The target is a universal stress protein from Neisseria.

Target sequence: MNEYKNILVGIDGSPQAEAALNKATAIAQRNGARLTIVHIVEEIKSYRAAAFDDGTQIKFQDQAQELVNGCAKRCVESGCTDVICIVEKGNPKALLAVDIPAREKVDLIVTGATGLNAFERLMIGSCASYIIEHAKADVLVVRN

Starting nanobody, numbered sequentially along the chain: EVQLVESGGGLVQAGGSLRLSCVASGITLEGPQQAWYRQPPGNERDWVATIGRAYTVEADSVKGRFTVSRDNAKNTLYLQMNSLEPEDTATYYCWDNPANIWGQGTLVTVSS

The predicted pose of the binder on its target:
Amino acid sequence: MNEYKNILVGIDGSPQAEAALNKATAIAQRNGARLTIVHIVEEIKSYRAAAFDDGTQIKFQDQAQELVNGCAKRCVESGCTDVICIVEKGNPKALLAVDIPAREKVDLIVTGATGLNAFERLMIGSCASYIIEHAKADVLVVRN
Amino acid sequence: EVQLVESGGGLVQAGGSLRLSCVASGITLEGPQQAWYRQPPGNERDWVATIGRAYTVEADSVKGRFTVSRDNAKNTLYLQMNSLEPEDTATYYCWDNPANIWGQGTLVTVSS
Repeated sequence: MNEYKNILVGIDGSPQAEAALNKATAIAQRNGARLTIVHIVEEIKSYRAAAFDDGTQIKFQDQAQELVNGCAKRCVESGCTDVICIVEKGNPKALLAVDIPAREKVDLIVTGATGLNAFERLMIGSCASYIIEHAKADVLVVRN
Repeated sequence: EVQLVESGGGLVQAGGSLRLSCVASGITLEGPQQAWYRQPPGNERDWVATIGRAYTVEADSVKGRFTVSRDNAKNTLYLQMNSLEPEDTATYYCWDNPANIWGQGTLVTVSS
């Protein structure tokens, strides 16, 4: 029954990420596992915000924190008691597939089949494909 | 030897503010979850707020009025309570998830 100890889920505010979060939450509860909720702030958006004004940079940070807090609240309210969050800048593919799982000792990565990018709707998105190919942990791809 | 000690409770008029402290000894308050709960007179213990690594969440009944925070250097959990209402009258407890221990509580009384 306790197969997994630390489950990672990537969130970006999309319906697909929300479905992945719901599934990861259920698995974490059944396994008594830690739920590690990760949001990656893409570097291109971060650089553009910094180049234009300080107010825009503060807005991106606040938006990322609000997204993460909302996800964490839903998990705590549903009964998960071992929840951590990570907000990190960088390349979501490498961070979600390799860097964070190795650092946090993640043994299951839960991801949506697609993200916010509309061109990925038809198949498995590029981030999910990268995670499947490169992760050492088990990977669960959640479809709607 | 391991304990959590709450302080900062007292009598306050409606609309007022209080800041509760929870000092840990024998353990370190770490990135895992800590929480505040409260027990109104004659009622069950209710969840108030949780702080974890990179997030905080509050119960809907206190959202916008109460703020949970943690000072790792002082090994102390805080609850800032603003715009207090008589319904906030309760004994407030802090809780540490990894150790599953509770403090003894601090009484907050809000007069109308």

Every structure and outcome here is a computed prediction, not a laboratory measurement.

What does G31D/Q33N/Y55F/T56S do to the starting nanobody? Predicted affinity rises sharply, and this becomes the best design so far. The binder's D31 rests against target I84, where glycine had no lasting contact. Q33 lay against target T81, while the shorter N33 hydrogen-bonds to the backbone of T81 and V83. F55 gives up tyrosine's hydrogen bond to target V83 but still sits on A72, V83 and C85, a largely nonpolar patch suited to a phenyl ring. S56 makes a backbone hydrogen bond with target N69, which threonine only grazed. The edits arrive together, so none can claim the gain alone.

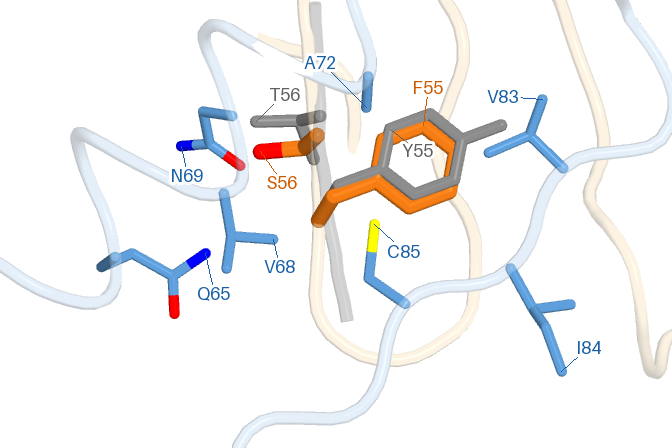
Y55F/T56S beside target N69, A72, V83 and C85, with old side chains gray, new ones orange and target residues blue. These views use one predicted model apiece and draw its polar contacts as dashes; the text follows the consensus of the predictions, so the two can differ.

With those edits in place, what comes of A54G/P98R? Predicted affinity is about level, and the pair is not kept. Without its methyl group, binder position 54 stops touching target C85 but retains its backbone hydrogen bond to Q65. Neither proline nor arginine at 98 holds a steady contact. Elsewhere, gains and losses may cancel: the binder's D31, for example, trades target I84 for a salt bridge with target R34.

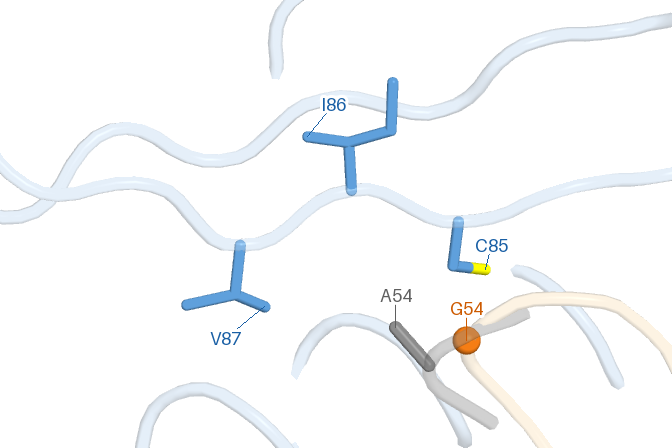
A54G next to target C85, I86 and V87.

How does the design respond to T50Y/S56D? It comes out far behind in the prediction, with no reliable placement on the target. The binder's T50 only brushed target V76, and its S56 made the backbone bond with target N69. A bulky ring may not fit the first site, or a charge may not suit the second.

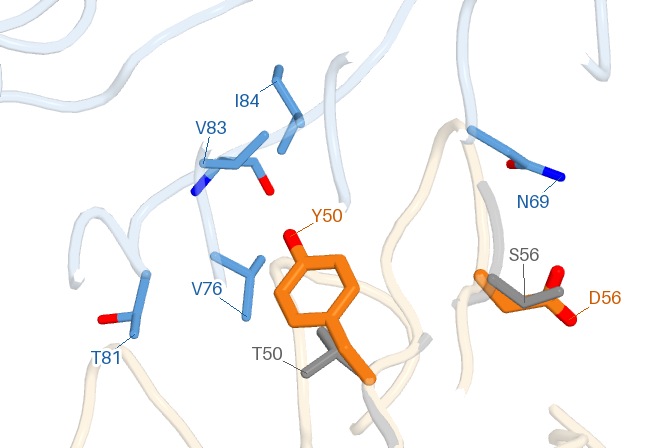
T50Y/S56D laid onto the earlier pose, near target N69, V76 and V83.

What about D31F/E58V, which replaces two acids with nonpolar residues? The predicted effect is strongly negative. The binder's D31 lay against target I84, and its E58 made a backbone hydrogen bond with target K73. Phenylalanine beside isoleucine sounds reasonable, but no trustworthy complex emerges, so the contacts cannot say which edit is responsible.

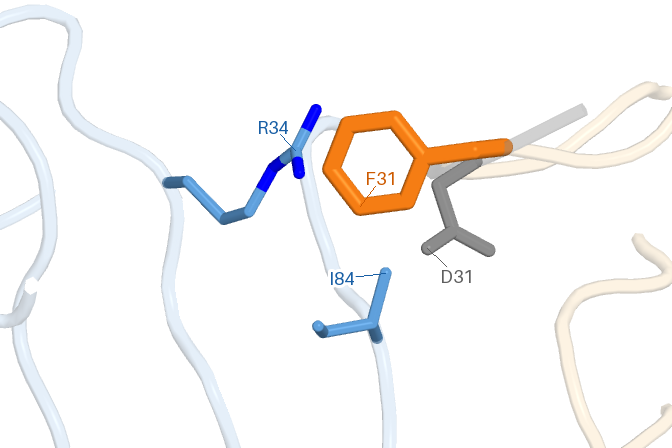
D31F superimposed on the earlier pose, with target R34 and I84.

Where does T50P/N97D lead? Predicted affinity falls steeply, and the binding mode becomes uncertain. The binder's T50 had little contact with target V76, but proline removes a backbone NH and could distort the strand leading into CDR2. Its N97 hydrogen-bonded to the backbone of target T81, and aspartate, though similar in shape, lacks the amide that can donate such a bond.

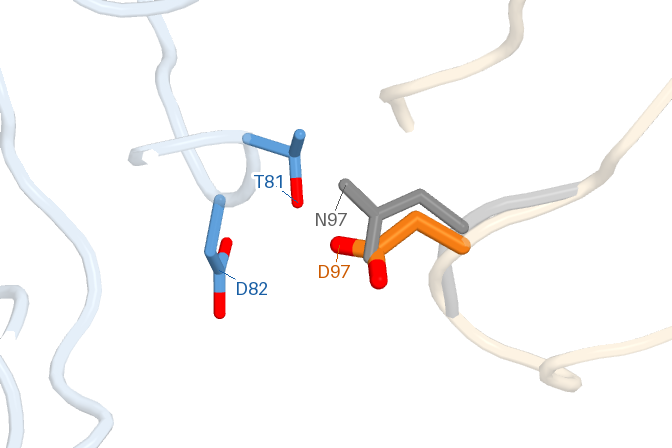
N97D placed on the earlier pose, beside target T81 and D82.

Suppose N33Q/F55Y restores two starting residues: what follows? The pair is predicted to impair binding greatly. The binder's Q33 bonds to the backbone of target T81 but not V83, whereas N33 reached both. Its Y55 covers the same patch as F55 without regaining the original hydrogen bond. Binder residues D31, S56 and E58 also lose their contacts with target I84, N69 and K73. So N33, F55 or both matter, perhaps by seating their neighbors.

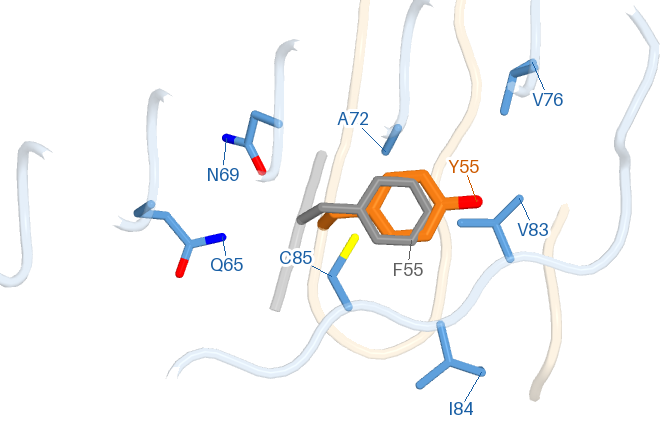
F55Y among target A72, V83, I84 and C85.

How does P32Y/N33V fare in CDR1? It lands far behind in the prediction and has no dependable pose. The binder's P32 rested on target R34 and D82, while its N33 bonded to the target backbone. Valine's side chain cannot make hydrogen bonds, which is a plausible cause, although the large tyrosine may also disturb the loop.

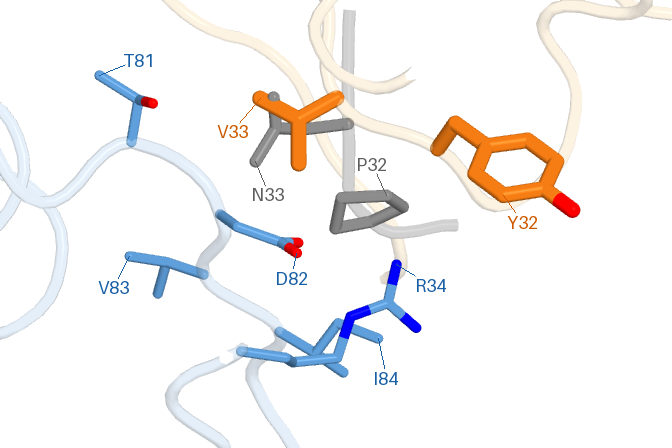
P32Y/N33V with target R34, T81, D82 and V83.

What happens when R53Y/A54S/F55N/V57P rewrites much of CDR2? Predicted affinity falls a long way, and no clear docking remains. The binder's R53 lay on target I84, paired backbone to backbone with C85 and formed a salt bridge with E104. Its A54 touched target Q65 and C85, its F55 covered the nonpolar patch, and its V57 leaned on target N69 and K73. The lost charge, the lost ring at 55 and a backbone-restricting proline could each contribute.

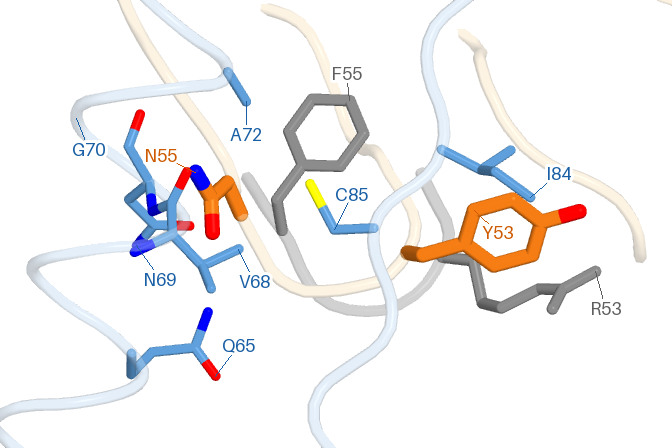
R53Y/F55N overlaid on the earlier pose, near target A72, I84 and C85.

And if S56H/V57D changes the residues facing the target helix? The predicted effect is large and negative, with the binder's position unresolved. Its S56 bonded to target N69, and its V57 lay against N69 and K73. Aspartate might seem a partner for that lysine, but valine probably uses the lysine's hydrocarbon stem, where burying a charge is costly. Histidine may also crowd the helix.

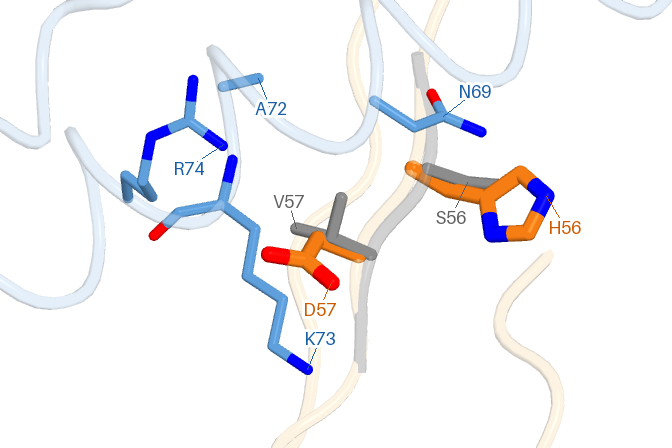
S56H/V57D set on the earlier pose, alongside target N69, A72 and K73.

What do two proline-to-arginine edits, P32R/P98R, bring? They are predicted to improve binding, and both join the best design so far. Neither arginine makes a steady contact, and the packing of binder P32 on target R34 and D82 disappears. The binder's D31 leaves target I84 for a salt bridge and a backbone hydrogen bond with target R34. Its T50 settles against target V76, while its N33 loses the bond to target T81. The benefit therefore looks indirect, perhaps because the loops can rearrange without proline. P98R was neutral alongside A54G, which hints at a role for P32R without isolating it.

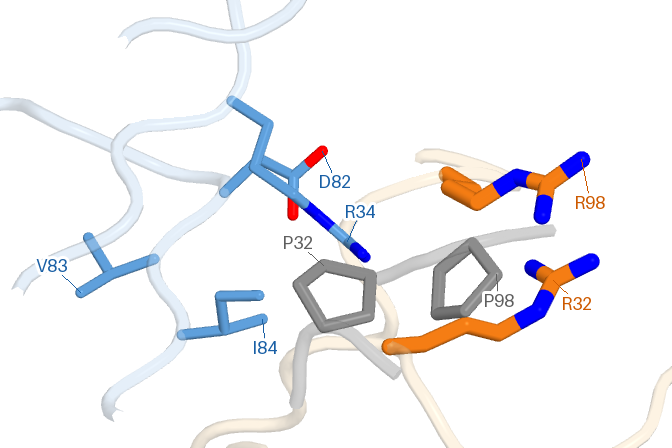
P32R/P98R with target R34, D82, V83 and I84.

On this new background, what is the effect of G52H/R53E/F55M/E58A? Predicted affinity falls heavily, and no convincing complex forms. The binder's R53 sat near the like charge of target R34, so glutamate might look helpful, but it would also turn the salt bridge with target E104 into a repulsion. Meanwhile, the binder loses the flat ring of F55, gains bulk at the noncontacting G52 and alters E58, which had a backbone bond with target K73. These possible costs cannot be separated.

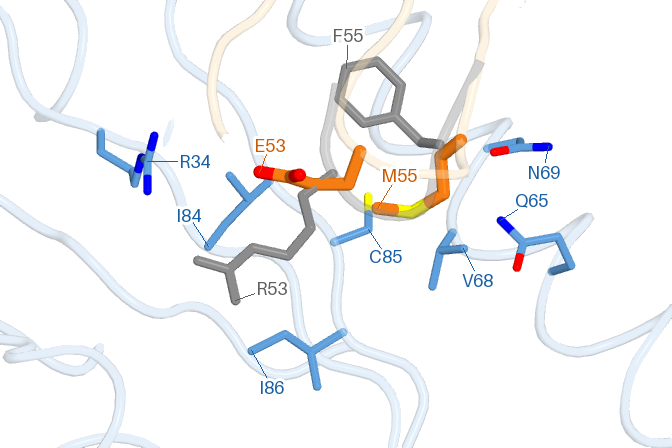
R53E/F55M laid over the earlier pose, near target R34, V68, I84 and C85.

How much difference does D31E/R53T make? The variant comes out far behind in the prediction, and its pose shifts. The binder's E31 keeps aspartate's charge yet loses hold of target R34. Its T53 merely grazes target N69, where arginine engaged I84, C85 and E104. New contacts appear, including binder Y37 and W47 with target T81, but binder A54 leaves target Q65 and C85. The new contacts apparently cannot replace the grip on the target strand.

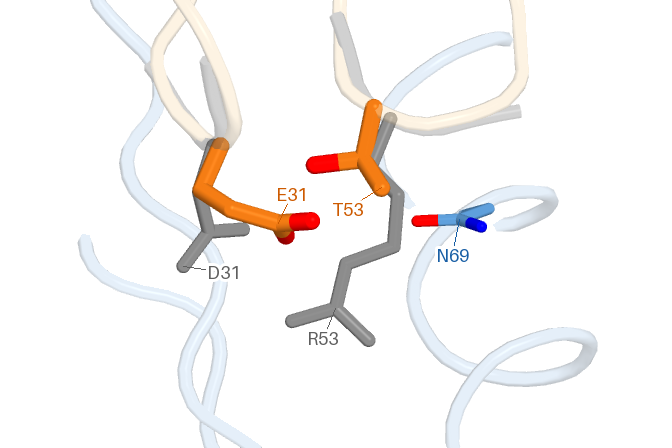
D31E/R53T and target N69, with the old binder laid onto the new pose.

What should we expect from F55Q/W95A? The step is predicted to impair binding severely and yields no credible placement. The binder's F55 covered target A72, V83 and C85, and its W95 rested on target T81. A polar amide and a lone methyl offer much less nonpolar surface than these aromatic rings, which probably explains the loss.

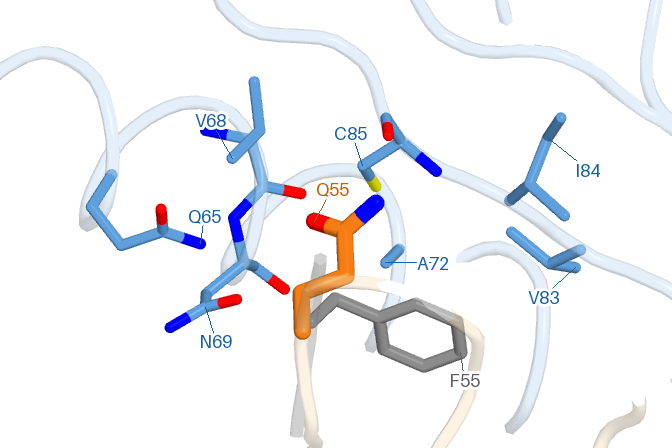
F55Q mapped onto the earlier pose, facing target A72, V83 and C85.

Which way does D31E/T50I/R53K/A54V move the design? Predicted affinity falls markedly, and the binder changes position. Its E31 and K53 preserve their charges but hold no steady contact, suggesting that length and geometry matter too. Its I50 only skims target V76 and T81, where threonine sat against V76. Binder V54 reaches target C85 and V87 but lacks alanine's backbone bond to Q65, and binder F55 loses target V83.

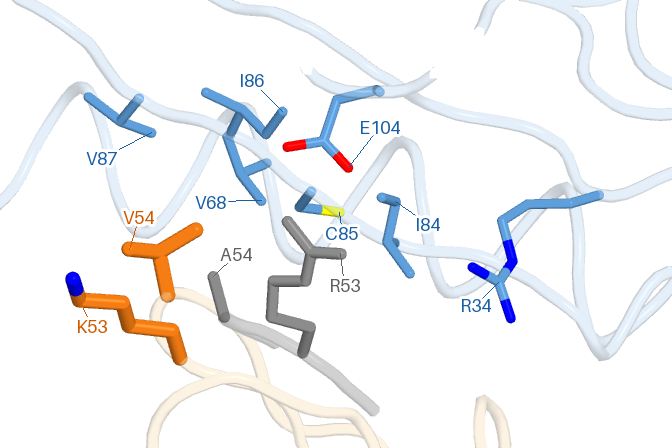
R53K/A54V with target R34, I84, C85, V87 and E104.

What if that lysine comes with a different partner, in N33P/R53K? The predicted effect is again strongly negative, this time without a well-defined pose. The binder's N33 touched target D82 and bonded to the backbone of V83, and proline has no hydrogen-bond donor. Lysine at 53 lacks arginine's broad guanidinium group and may bridge to target E104 less well. Either edit could be responsible.

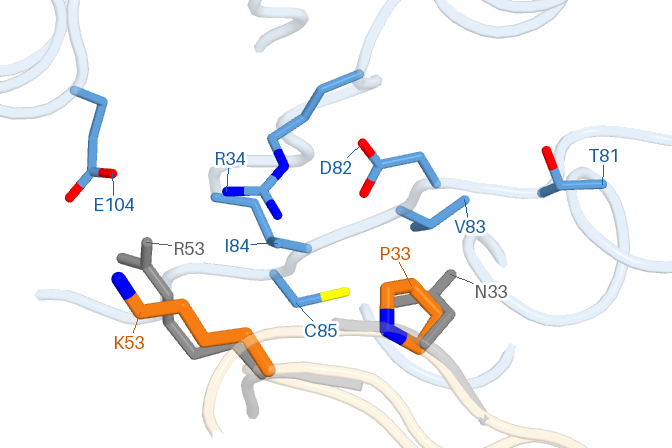
N33P/R53K transferred onto the earlier pose, near target D82, V83, C85 and E104.

How does trimming two side chains with Q34N/A54G turn out? Predicted affinity rises, making this the best design so far. Binder position 34 has no stable target contact before or after. G54 keeps the backbone bond to target Q65 and gives up alanine's contact with C85. Packing against target T81 passes from binder N97 to binder N33. These small changes do not explain the gain, and since A54G was earlier part of a neutral pair, it cannot simply be credited to glycine.

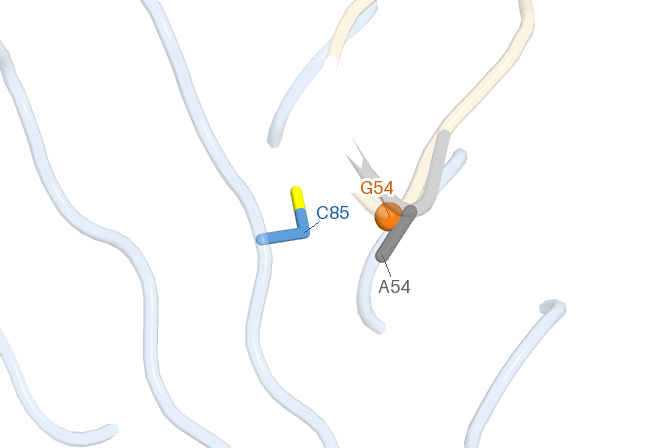
A54G beside target C85.

What results from N33S/R53Y/F55A/N97G? The design comes out far behind in the prediction, and its placement is unreliable. The binder's N33 and N97 bonded to the backbone of target V83 and T81, its R53 bridged to target E104, and its F55 covered target A72, V83, I84 and C85. Shrinking three side chains and removing the charge of another probably weakens several anchors at once.

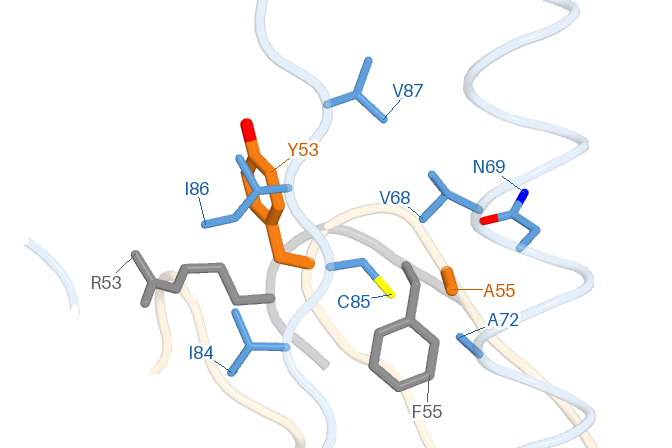
R53Y/F55A among target V68, A72, I84 and C85.

The best design overall carries G31D/P32R/Q33N/Q34N/A54G/Y55F/T56S/P98R. Its predicted affinity is far above that of the start, and its interface is modelled with confidence.

Final sequence: EVQLVESGGGLVQAGGSLRLSCVASGITLEDRNNAWYRQPPGNERDWVATIGRGFSVEADSVKGRFTVSRDNAKNTLYLQMNSLEPEDTATYYCWDNRANIWGQGTLVTVSS

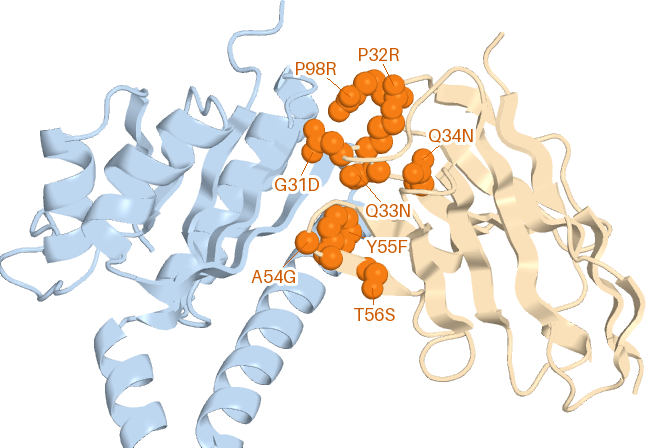
The final complex, with the target pale blue, the binder pale orange and side chains that differ from the start as orange spheres.

So what does this target want from a binder? The predictions favor one that follows the target backbone from T81 to C85 while covering the neighboring helix. On the binder, that means short amides at 33 and 97 for hydrogen bonds to that backbone, phenylalanine at 55 over target A72 and V83 to C85, and tryptophan at 95 against target T81. They favor aspartate at binder position 31 to meet target R34, and arginine at 53 to lie on target I84, pair with the C85 backbone and reach E104. Along the helix, binder W47 and T50 rest on target V76, and a nonpolar V57 meets target N69 and K73. Binder E58 and D60 also engage K73, while glycine or alanine at binder position 54 keeps the backbone bond to target Q65.

The predictions disfavor variants that put polar or smaller residues at binder position 55, acids at 56, 57 or 97, or new prolines at 33, 50 or 57. Even the charge-preserving D31E and R53K appear only in designs that fall far behind. Because every step combines edits, these are patterns rather than verdicts on single residues. The room for change appears to lie beside the anchors, at binder positions 32, 34, 54 and 98.